Mutational analysis of a minibinder against a Chryseobacterium group ATPase

The surface covered by the binder, on an ATPase from the Chryseobacterium group, combined aromatic and methionine side chains with aspartate-rich loops and several lysines. The binder was an 86-residue helical miniprotein. All structures and effects on binding described here were computed, and none was measured.

Target sequence: METLKYQTEINASAARVWDVLWNENTYSKWTHFFCPDSQMTTDWEVGGKTYFTDSSKKNGMISTIERIEEPKYLVFKHLGEIADGVEDVTSDKVKAWNGSLEAYYLEENNGKTTLKVEVDSHEDFKDMFDKGFKKGLEVIKELSENH

Starting binder sequence: QRLSEDIRRFLARFAYSPFGFLAGATLVRRYENAETEEERQEAMAILQEFLRFMFGDDDDDDDADFDDEELEEILRLIRRFLRRRQ

The predicted pose of the binder on its target:
Amino acid sequence: METLKYQTEINASAARVWDVLWNENTYSKWTHFFCPDSQMTTDWEVGGKTYFTDSSKKNGMISTIERIEEPKYLVFKHLGEIADGVEDVTSDKVKAWNGSLEAYYLEENNGKTTLKVEVDSHEDFKDMFDKGFKKGLEVIKELSENH
Amino acid sequence: QRLSEDIRRFLARFAYSPFGFLAGATLVRRYENAETEEERQEAMAILQEFLRFMFGDDDDDDDADFDDEELEEILRLIRRFLRRRQ
């Protein structure tokens, strides 16, 4: 497990970048290359429930918000899987990766925002994340700058 | 065929990851929910786009494209791995 780091500079406010990241309409656009048709459902609470699922809401990943301060940072901690509506946060299958973090940091200076992304990942998936964030960060930047 | 050992090994390992499970579920669900041939072809195009993304060269070459029979076999493999997780 290693931490992958990505960064881009965006000519927009942190509040604008935050909206592009987490608004359901734009979330699906920048995540498309990782996972077409995926959805995020969250209660927006530290220690609460966050789900990343297919359209049925029955299959995907269970997470919690570890830290949040809008519009500065959001850190997810991944806990387990939901499969056909059945949650699993304890089996050996999920223990290989549960507790892994996915973090988004926004620093605004002079009307520009530096977006930094940090993702804990098994090295086998590094190429996937590199390609996915290359495309995803381009989409986030374009949407943020062309409002 | 390109579907052979490399793709099967990748899909098997990918299916154990939470991101791979989610991605596979979305691709299979779109195909299974298709009610018309047009919708089915759209699902296959999205699968092709995803596979280009996962296996394609950065040189924007078309050598990663799969034909319809290969795409259907890939969907069957993904569905099989998803079923094992249920």

Initially, the binder's first helix lay against target Asp124, Phe125 and Met128, and the following loop reached Met61, Trp97 and Phe129. Its second helix ran along target Cys35 to Ser38 and Phe52 to Gly60, its third met the regions around His32 and Lys131, and its fourth touched Glu81. Each variant was compared with the parent sequence, meaning the best design up to that point. Mutations always refer to the binder.

The combination A23M, A25V and E49L was predicted to be harmful. In the parent, binder Ala23 and Ala25 in the second helix sat against target Cys35 and Asp54, while binder Glu49 hydrogen bonded to target His32. Larger side chains may have crowded the helix, and leucine could not keep that bond, but the variant had no reliable pose in which to check this.

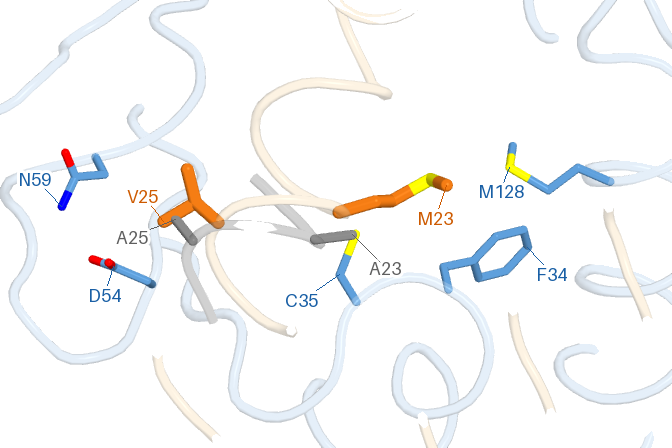
A23M and A25V near target Cys35 and Asp54, with old side chains gray, new ones orange and target residues blue. Dashes in these pictures mark polar contacts in a single prediction; the text counts only contacts that most of the models share.

F21I, T26N and L27R together were predicted to diminish binding. Binder Phe21 had rested on target Asn59, Gly60 and Ala83, and binder Thr26 had hydrogen bonded to the backbone of target Pro36, which binder Leu27 only grazed. The new complex could not be modelled with confidence, leaving the responsible mutation unidentified.

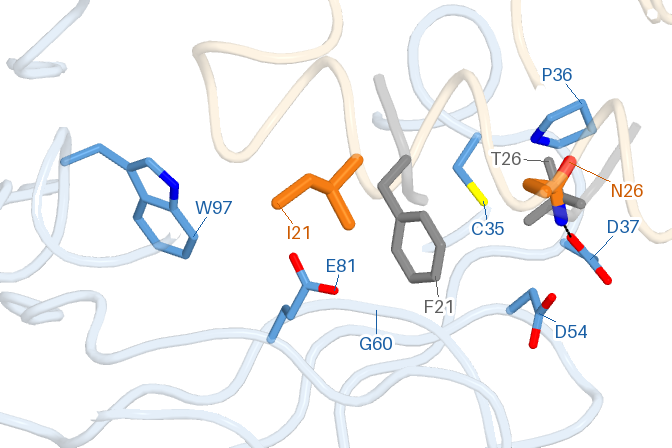
T26N and F21I with target Pro36, Asp54 and Gly60.

With R29L, F50M and G56E, the modelled interface deteriorated sharply. Binder Arg29 had lain over target Asp54 and Ser56 and hydrogen bonded to Ser55, polar surroundings that would seem to suit leucine poorly. Binder Phe50 had made little contact, and binder Gly56 had bonded to target Lys131 through its backbone. No dependable pose emerged.

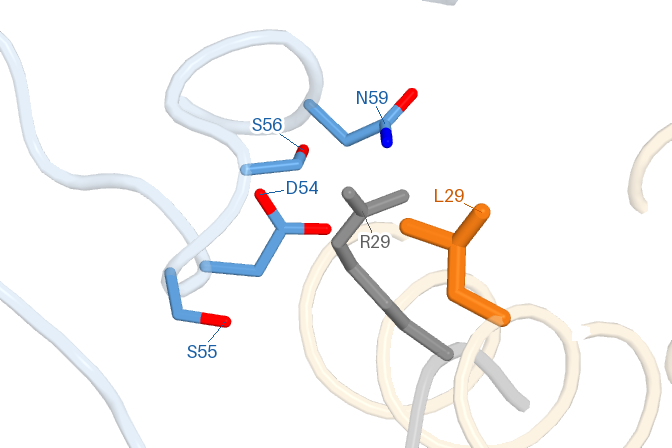
R29L beside target Asp54, Ser55 and Ser56.

P18V with L27M was predicted to be very harmful. Binder Pro18, in the loop before the second helix, had packed against target Met61 and Trp97, whereas binder Leu27 was peripheral. Proline restricts the backbone, so its loss may have loosened the loop, although the variant's placement was too uncertain to show this.

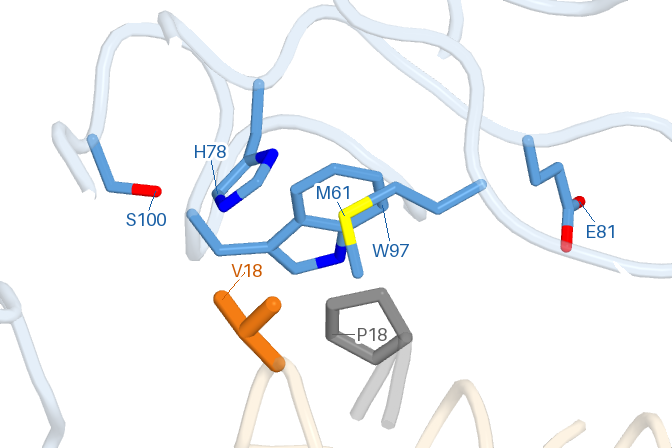
P18V near target Met61 and Trp97.

F14L, S17N and F53A were predicted to be harmless as a group, leaving binding about the same. Binder Leu14 kept little of the former contact with target Phe125 and Met128, while binder Asn17 still touched Phe125. Binder Ala53 retained target Phe33 but lost Lys131, Gly132 and Lys135. New contacts, including a salt bridge from binder Asp58 to target Lys134, may have compensated. The starting sequence remained the parent.

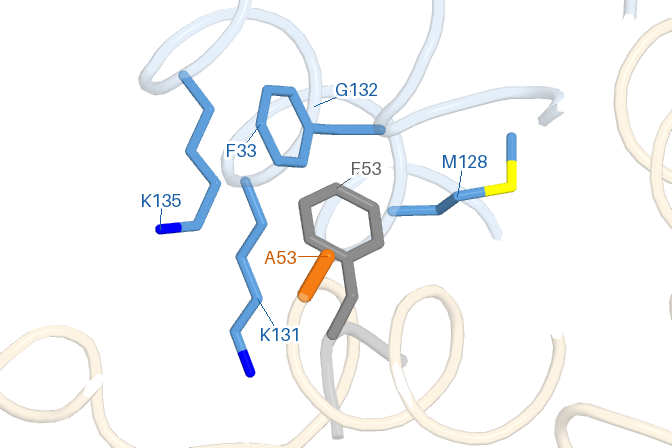
F53A with target Phe33, Lys131, Gly132 and Lys135.

The set S4T, Y16Q and L77F was predicted to boost binding. None of the new side chains touched the target consistently, and of the old ones only binder Tyr16 had brushed target Glu81. Elsewhere, binder Phe21 reached target Glu81 and binder Asp58 paired with target Lys134. Any benefit was presumably indirect, and the contacts did not reveal its origin. This variant became the parent sequence.

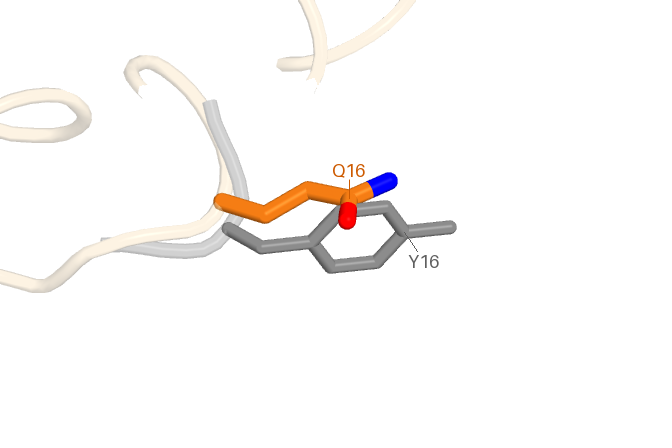
Y16Q, with no target residue near enough to be drawn.

After F50Y and M54L in the third helix, the modelled interface improved. Binder Phe50 had only skimmed the target, but tyrosine packed against target Phe34 and Pro36 and hydrogen bonded to the Phe34 backbone, a use for its added hydroxyl. Binder Leu54 kept the contact with target Met128, and the backbones of binder residues 53 and 54 now bonded to target Lys131. These gains plausibly outweighed the lost salt bridge to target Lys134. Both mutations were carried forward.

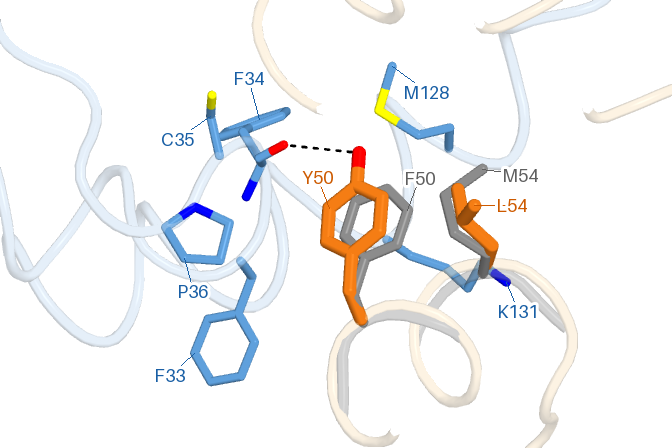
F50Y and M54L with target Phe34, Pro36, Met128 and Lys131.

F19Q, F21L and D67T were predicted to diminish binding greatly. Binder Phe19 had packed against target Met61 and Phe129, and binder Phe21 against the patch around target Gly60, while binder Asp67 had no regular partner. Removing neighbouring aromatic rings together may have been too costly, but without a trustworthy pose the effects could not be separated.

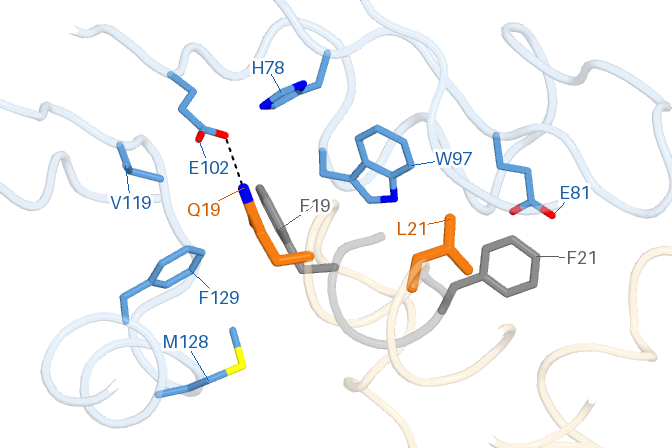
F19Q and F21L near target Glu81, Trp97 and Phe129.

For R29Q, R30E and Y50E, the prediction was severe harm. In the parent, binder Arg29 and Arg30 formed salt bridges with target Asp54 and Asp37, and binder Tyr50 lay on target Phe34 and Pro36. The mutations removed positive charge and added negative charge near acidic loops, so repulsion was a reasonable explanation, though the pose was unreliable.

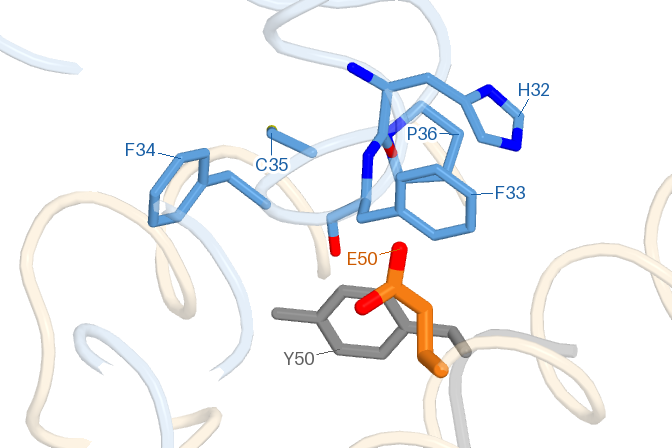
Y50E near target Phe34 and Pro36, with the variant superimposed on the parent's pose.

The modelled interface with F21E and T26V deteriorated markedly. Binder Glu21 gained a salt bridge to target Lys93 but sat close to the like charge of target Glu81, and binder Arg85 lost its own bridge to Glu81. Binder Val26 touched target Cys35 and Asp54 but, lacking a hydroxyl, gave up the bond to the Pro36 backbone. Either change could have contributed.

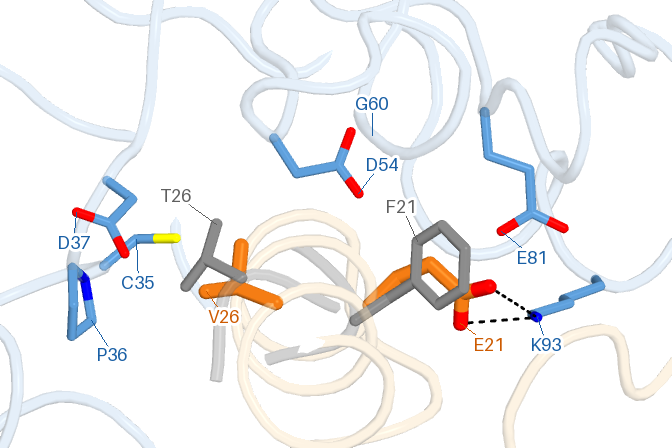
T26V and F21E with target Pro36, Asp54, Glu81 and Lys93.

F21L, A23P and R30F, all in the second helix, were predicted to be helpful. Binder Leu21 covered target Asn59, Gly60, Glu81 and Ala83, and binder Pro23 settled against target Cys35, which alanine had by then barely reached. Binder Phe30 traded a salt bridge with target Asp37 for packing on Pro36 and Asp37. Binder Phe19 also gained target Ser121 and Phe125, although binder Phe14 and Leu22 lost some contacts. Proline is often tolerated near the start of a helix and may have steadied this one. The whole set entered the parent sequence, and leucine at position 21 was evidently not harmful in every context.

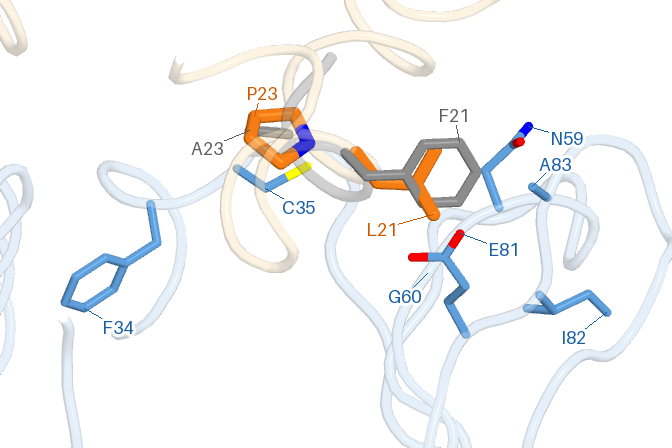
F21L and A23P with target Cys35, Gly60, Glu81 and Ala83.

Pairing F19Q with L22M was predicted to diminish binding substantially. Binder Gln19 lost target Met61 and Ser121, kept Phe125 and Phe129, and added Met128. Binder Met22 touched the same target residues as leucine, Cys35, Thr53 and Asp54, yet binder Thr26 lost its hydrogen bond to Asp54 and binder Tyr50 its packing on target Phe34. The longer methionine may have disturbed the seating of the helix.

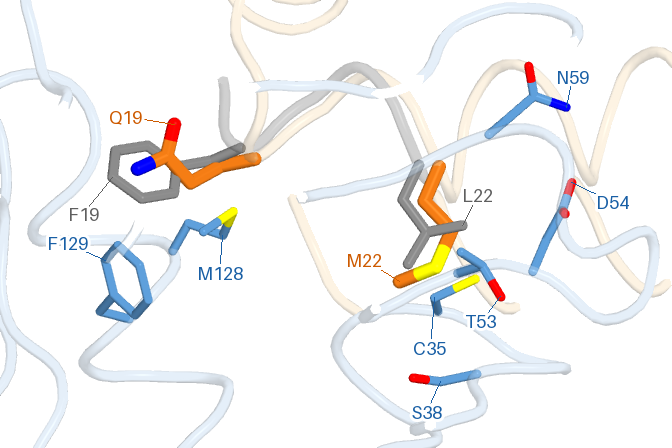
L22M and F19Q with target Cys35, Thr53, Asp54 and Phe129.

F19Q with D67T was predicted to be harmless, with no clear change in binding. Binder Gln19 again lay against target Phe125, Met128 and Phe129, and binder Thr67 stayed off the interface. Binder Phe14 regained target Met128, while binder Glu49 lost its bond to target His32. Glutamine could therefore be accommodated here, which cast suspicion on L22M in the preceding variant. The parent was retained.

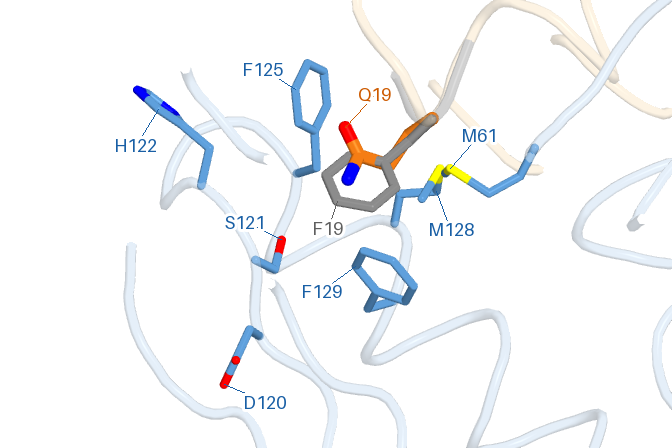
F19Q with target Met61, Phe125, Met128 and Phe129.

When R8Q, F19Q and G56V were combined, the modelled interface deteriorated severely. Binder Gln19 made the same contacts as in the tolerated variant, position 8 had no lasting contact, and binder Val56, like glycine, scarcely touched target Lys131. The contacts did not explain the loss. One possibility was that the loop after the third helix needed glycine's flexibility.

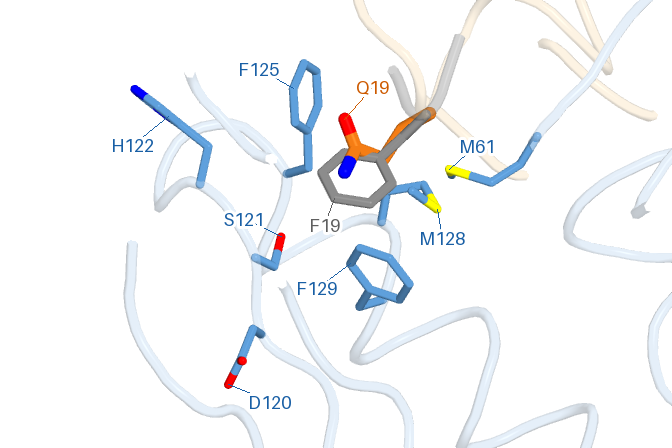
F19Q near target Ser121, Phe125 and Phe129.

F19L, A25E and F53L were predicted to be highly harmful. Binder Phe19 had filled the space among target Met61, Ser121, Phe125 and Phe129, binder Ala25 had touched target Asn59, and binder Phe53 had spanned target Phe33, Met128, Lys131 and Gly132. No credible pose was obtained. Because positions 19 and 53 had each tolerated losing their ring, a glutamate close to the acidic target loop was a plausible, unproven cause.

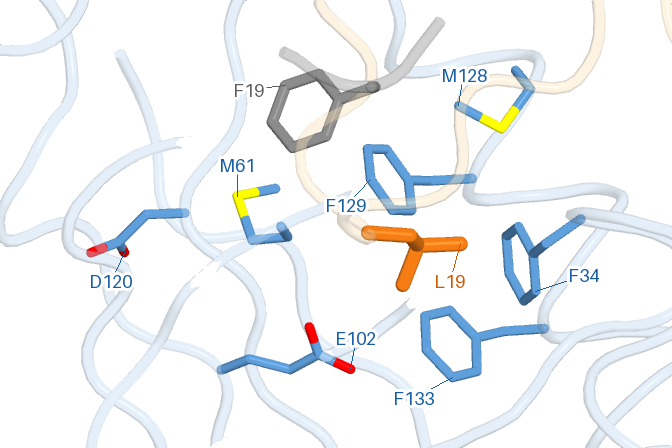
F19L near target Met61 and Phe129, with the variant overlaid on the parent's pose.

P23V, R29L and E49Q led to a large predicted loss of binding. Binder Pro23 had touched target Cys35, binder Glu49 had bonded to target His32, and binder Arg29 now bridged both target Asp37 and Asp54, which leucine could not do. The complex was again poorly defined. Every replacement of Arg29 had fared badly, though always alongside other mutations.

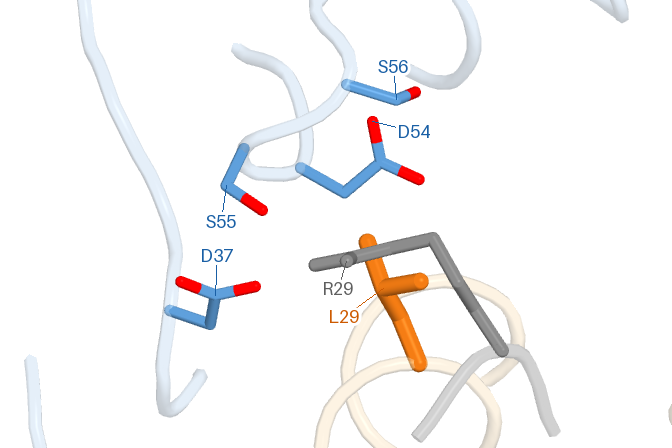
R29L between target Asp37 and Asp54.

With L21F, P23I and L47F, binding was predicted to diminish steeply. The restored binder Phe21 touched target Asn59 and Ala83 but not Gly60 or Glu81, binder Ile23 reached target Phe34 as well as Cys35, and binder Phe47 remained away from the target. Binder Phe19 lost target Ser121 and Phe125, and binder Thr26 lost target Pro36, suggesting that the added bulk had shifted the second helix.

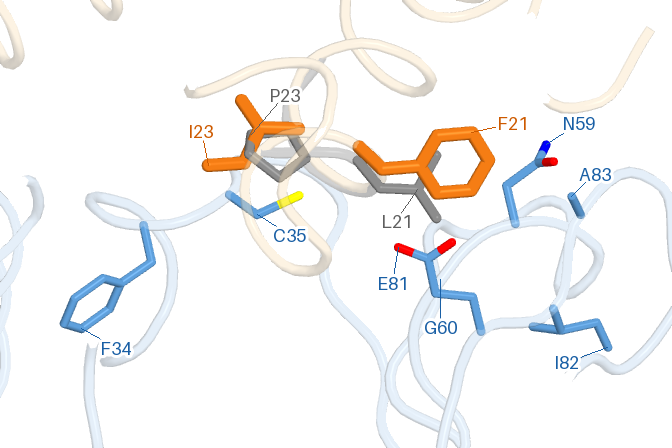
L21F and P23I with target Phe34, Cys35, Asn59 and Ala83.

The mutations R13K, I46T and L54F were predicted to be harmful. Binder Lys13 preserved the salt bridge to target Asp124, and binder Thr46 still touched target Pro36. Binder Phe54 extended to target Phe33 and Lys131, but binder Tyr50 lost both its hydrogen bond and its packing with target Phe34, and binder Phe53 lost target Met128. The larger ring may have displaced its neighbours.

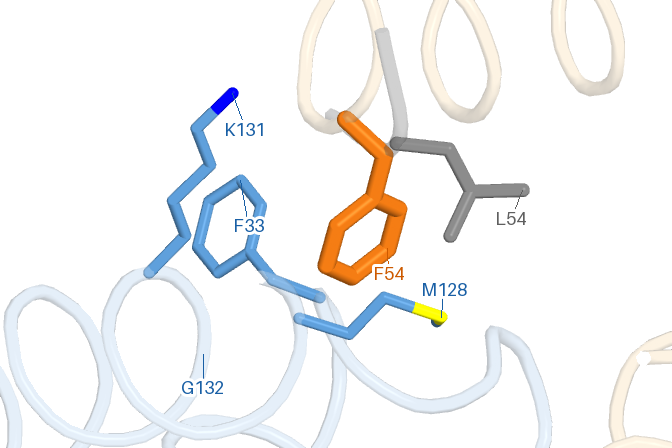
L54F with target Phe33, Met128 and Lys131.

F19I, L22M and F55Y caused the modelled interface to deteriorate greatly. Binder Phe19 and Leu22 had occupied the patches around target Phe129 and Cys35, whereas binder Phe55 had hardly touched target Lys131. The variant could not be placed reliably, but its outcome echoed that of the earlier L22M combination.

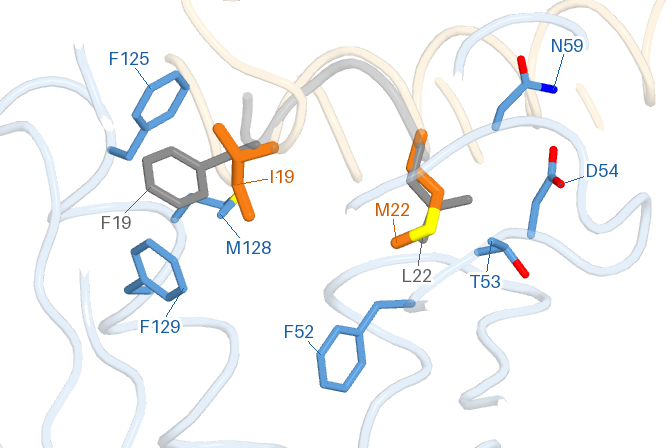
L22M and F19I near target Thr53, Asp54, Phe125 and Phe129.

The best design overall carried S4T, Y16Q, F21L, A23P, R30F, F50Y, M54L and L77F. Its interface was modelled with confidence, and it was predicted to bind far better than the starting design.

Final binder sequence: QRLTEDIRRFLARFAQSPFGLLPGATLVRFYENAETEEERQEAMAILQEYLRFLFGDDDDDDDADFDDEELEEILRFIRRFLRRRQ

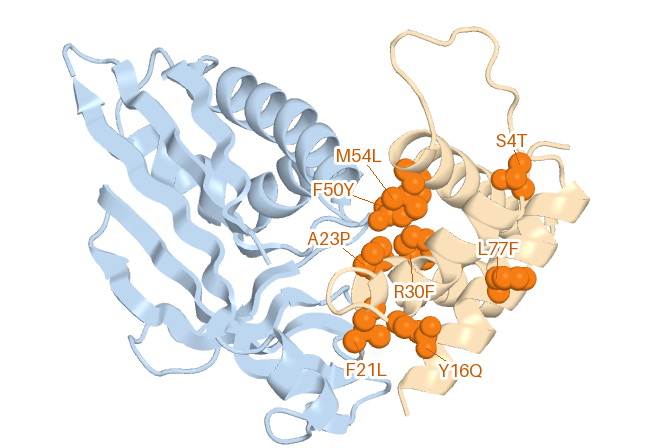
The final complex, with the target pale blue, the binder pale orange and side chains that differ from the start as orange spheres.

The predictions favored a closely seated second helix, with binder Leu21 over target Gly60 and Ala83, Leu22 and a compact Pro23 against target Cys35, a small Ala25, and Phe30 on target Pro36. They also favored polar partners for the acidic loops: binder Thr26 hydrogen bonding to target Asp54, and Arg29 bridging target Asp37 and Asp54. In the preceding loop, binder Pro18 lay on target Trp97 and Phe19 among target Met61, Phe125 and Phe129, although glutamine at position 19 was tolerated in one combination. In the third helix, the preferred pair was Tyr50, bonding to the backbone of target Phe34, and Leu54 on target Met128. Salt bridges to target Asp124, Glu81 and Lys134 lined the rim.

The models argued against acidic residues at binder positions 21, 25, 30 and 50, methionine at 22, large side chains at 23, an aromatic ring at 54, and replacement of Pro18, Thr26, Arg29 or Gly56. Because the mutations came in groups, these preferences remained inferences about individual positions.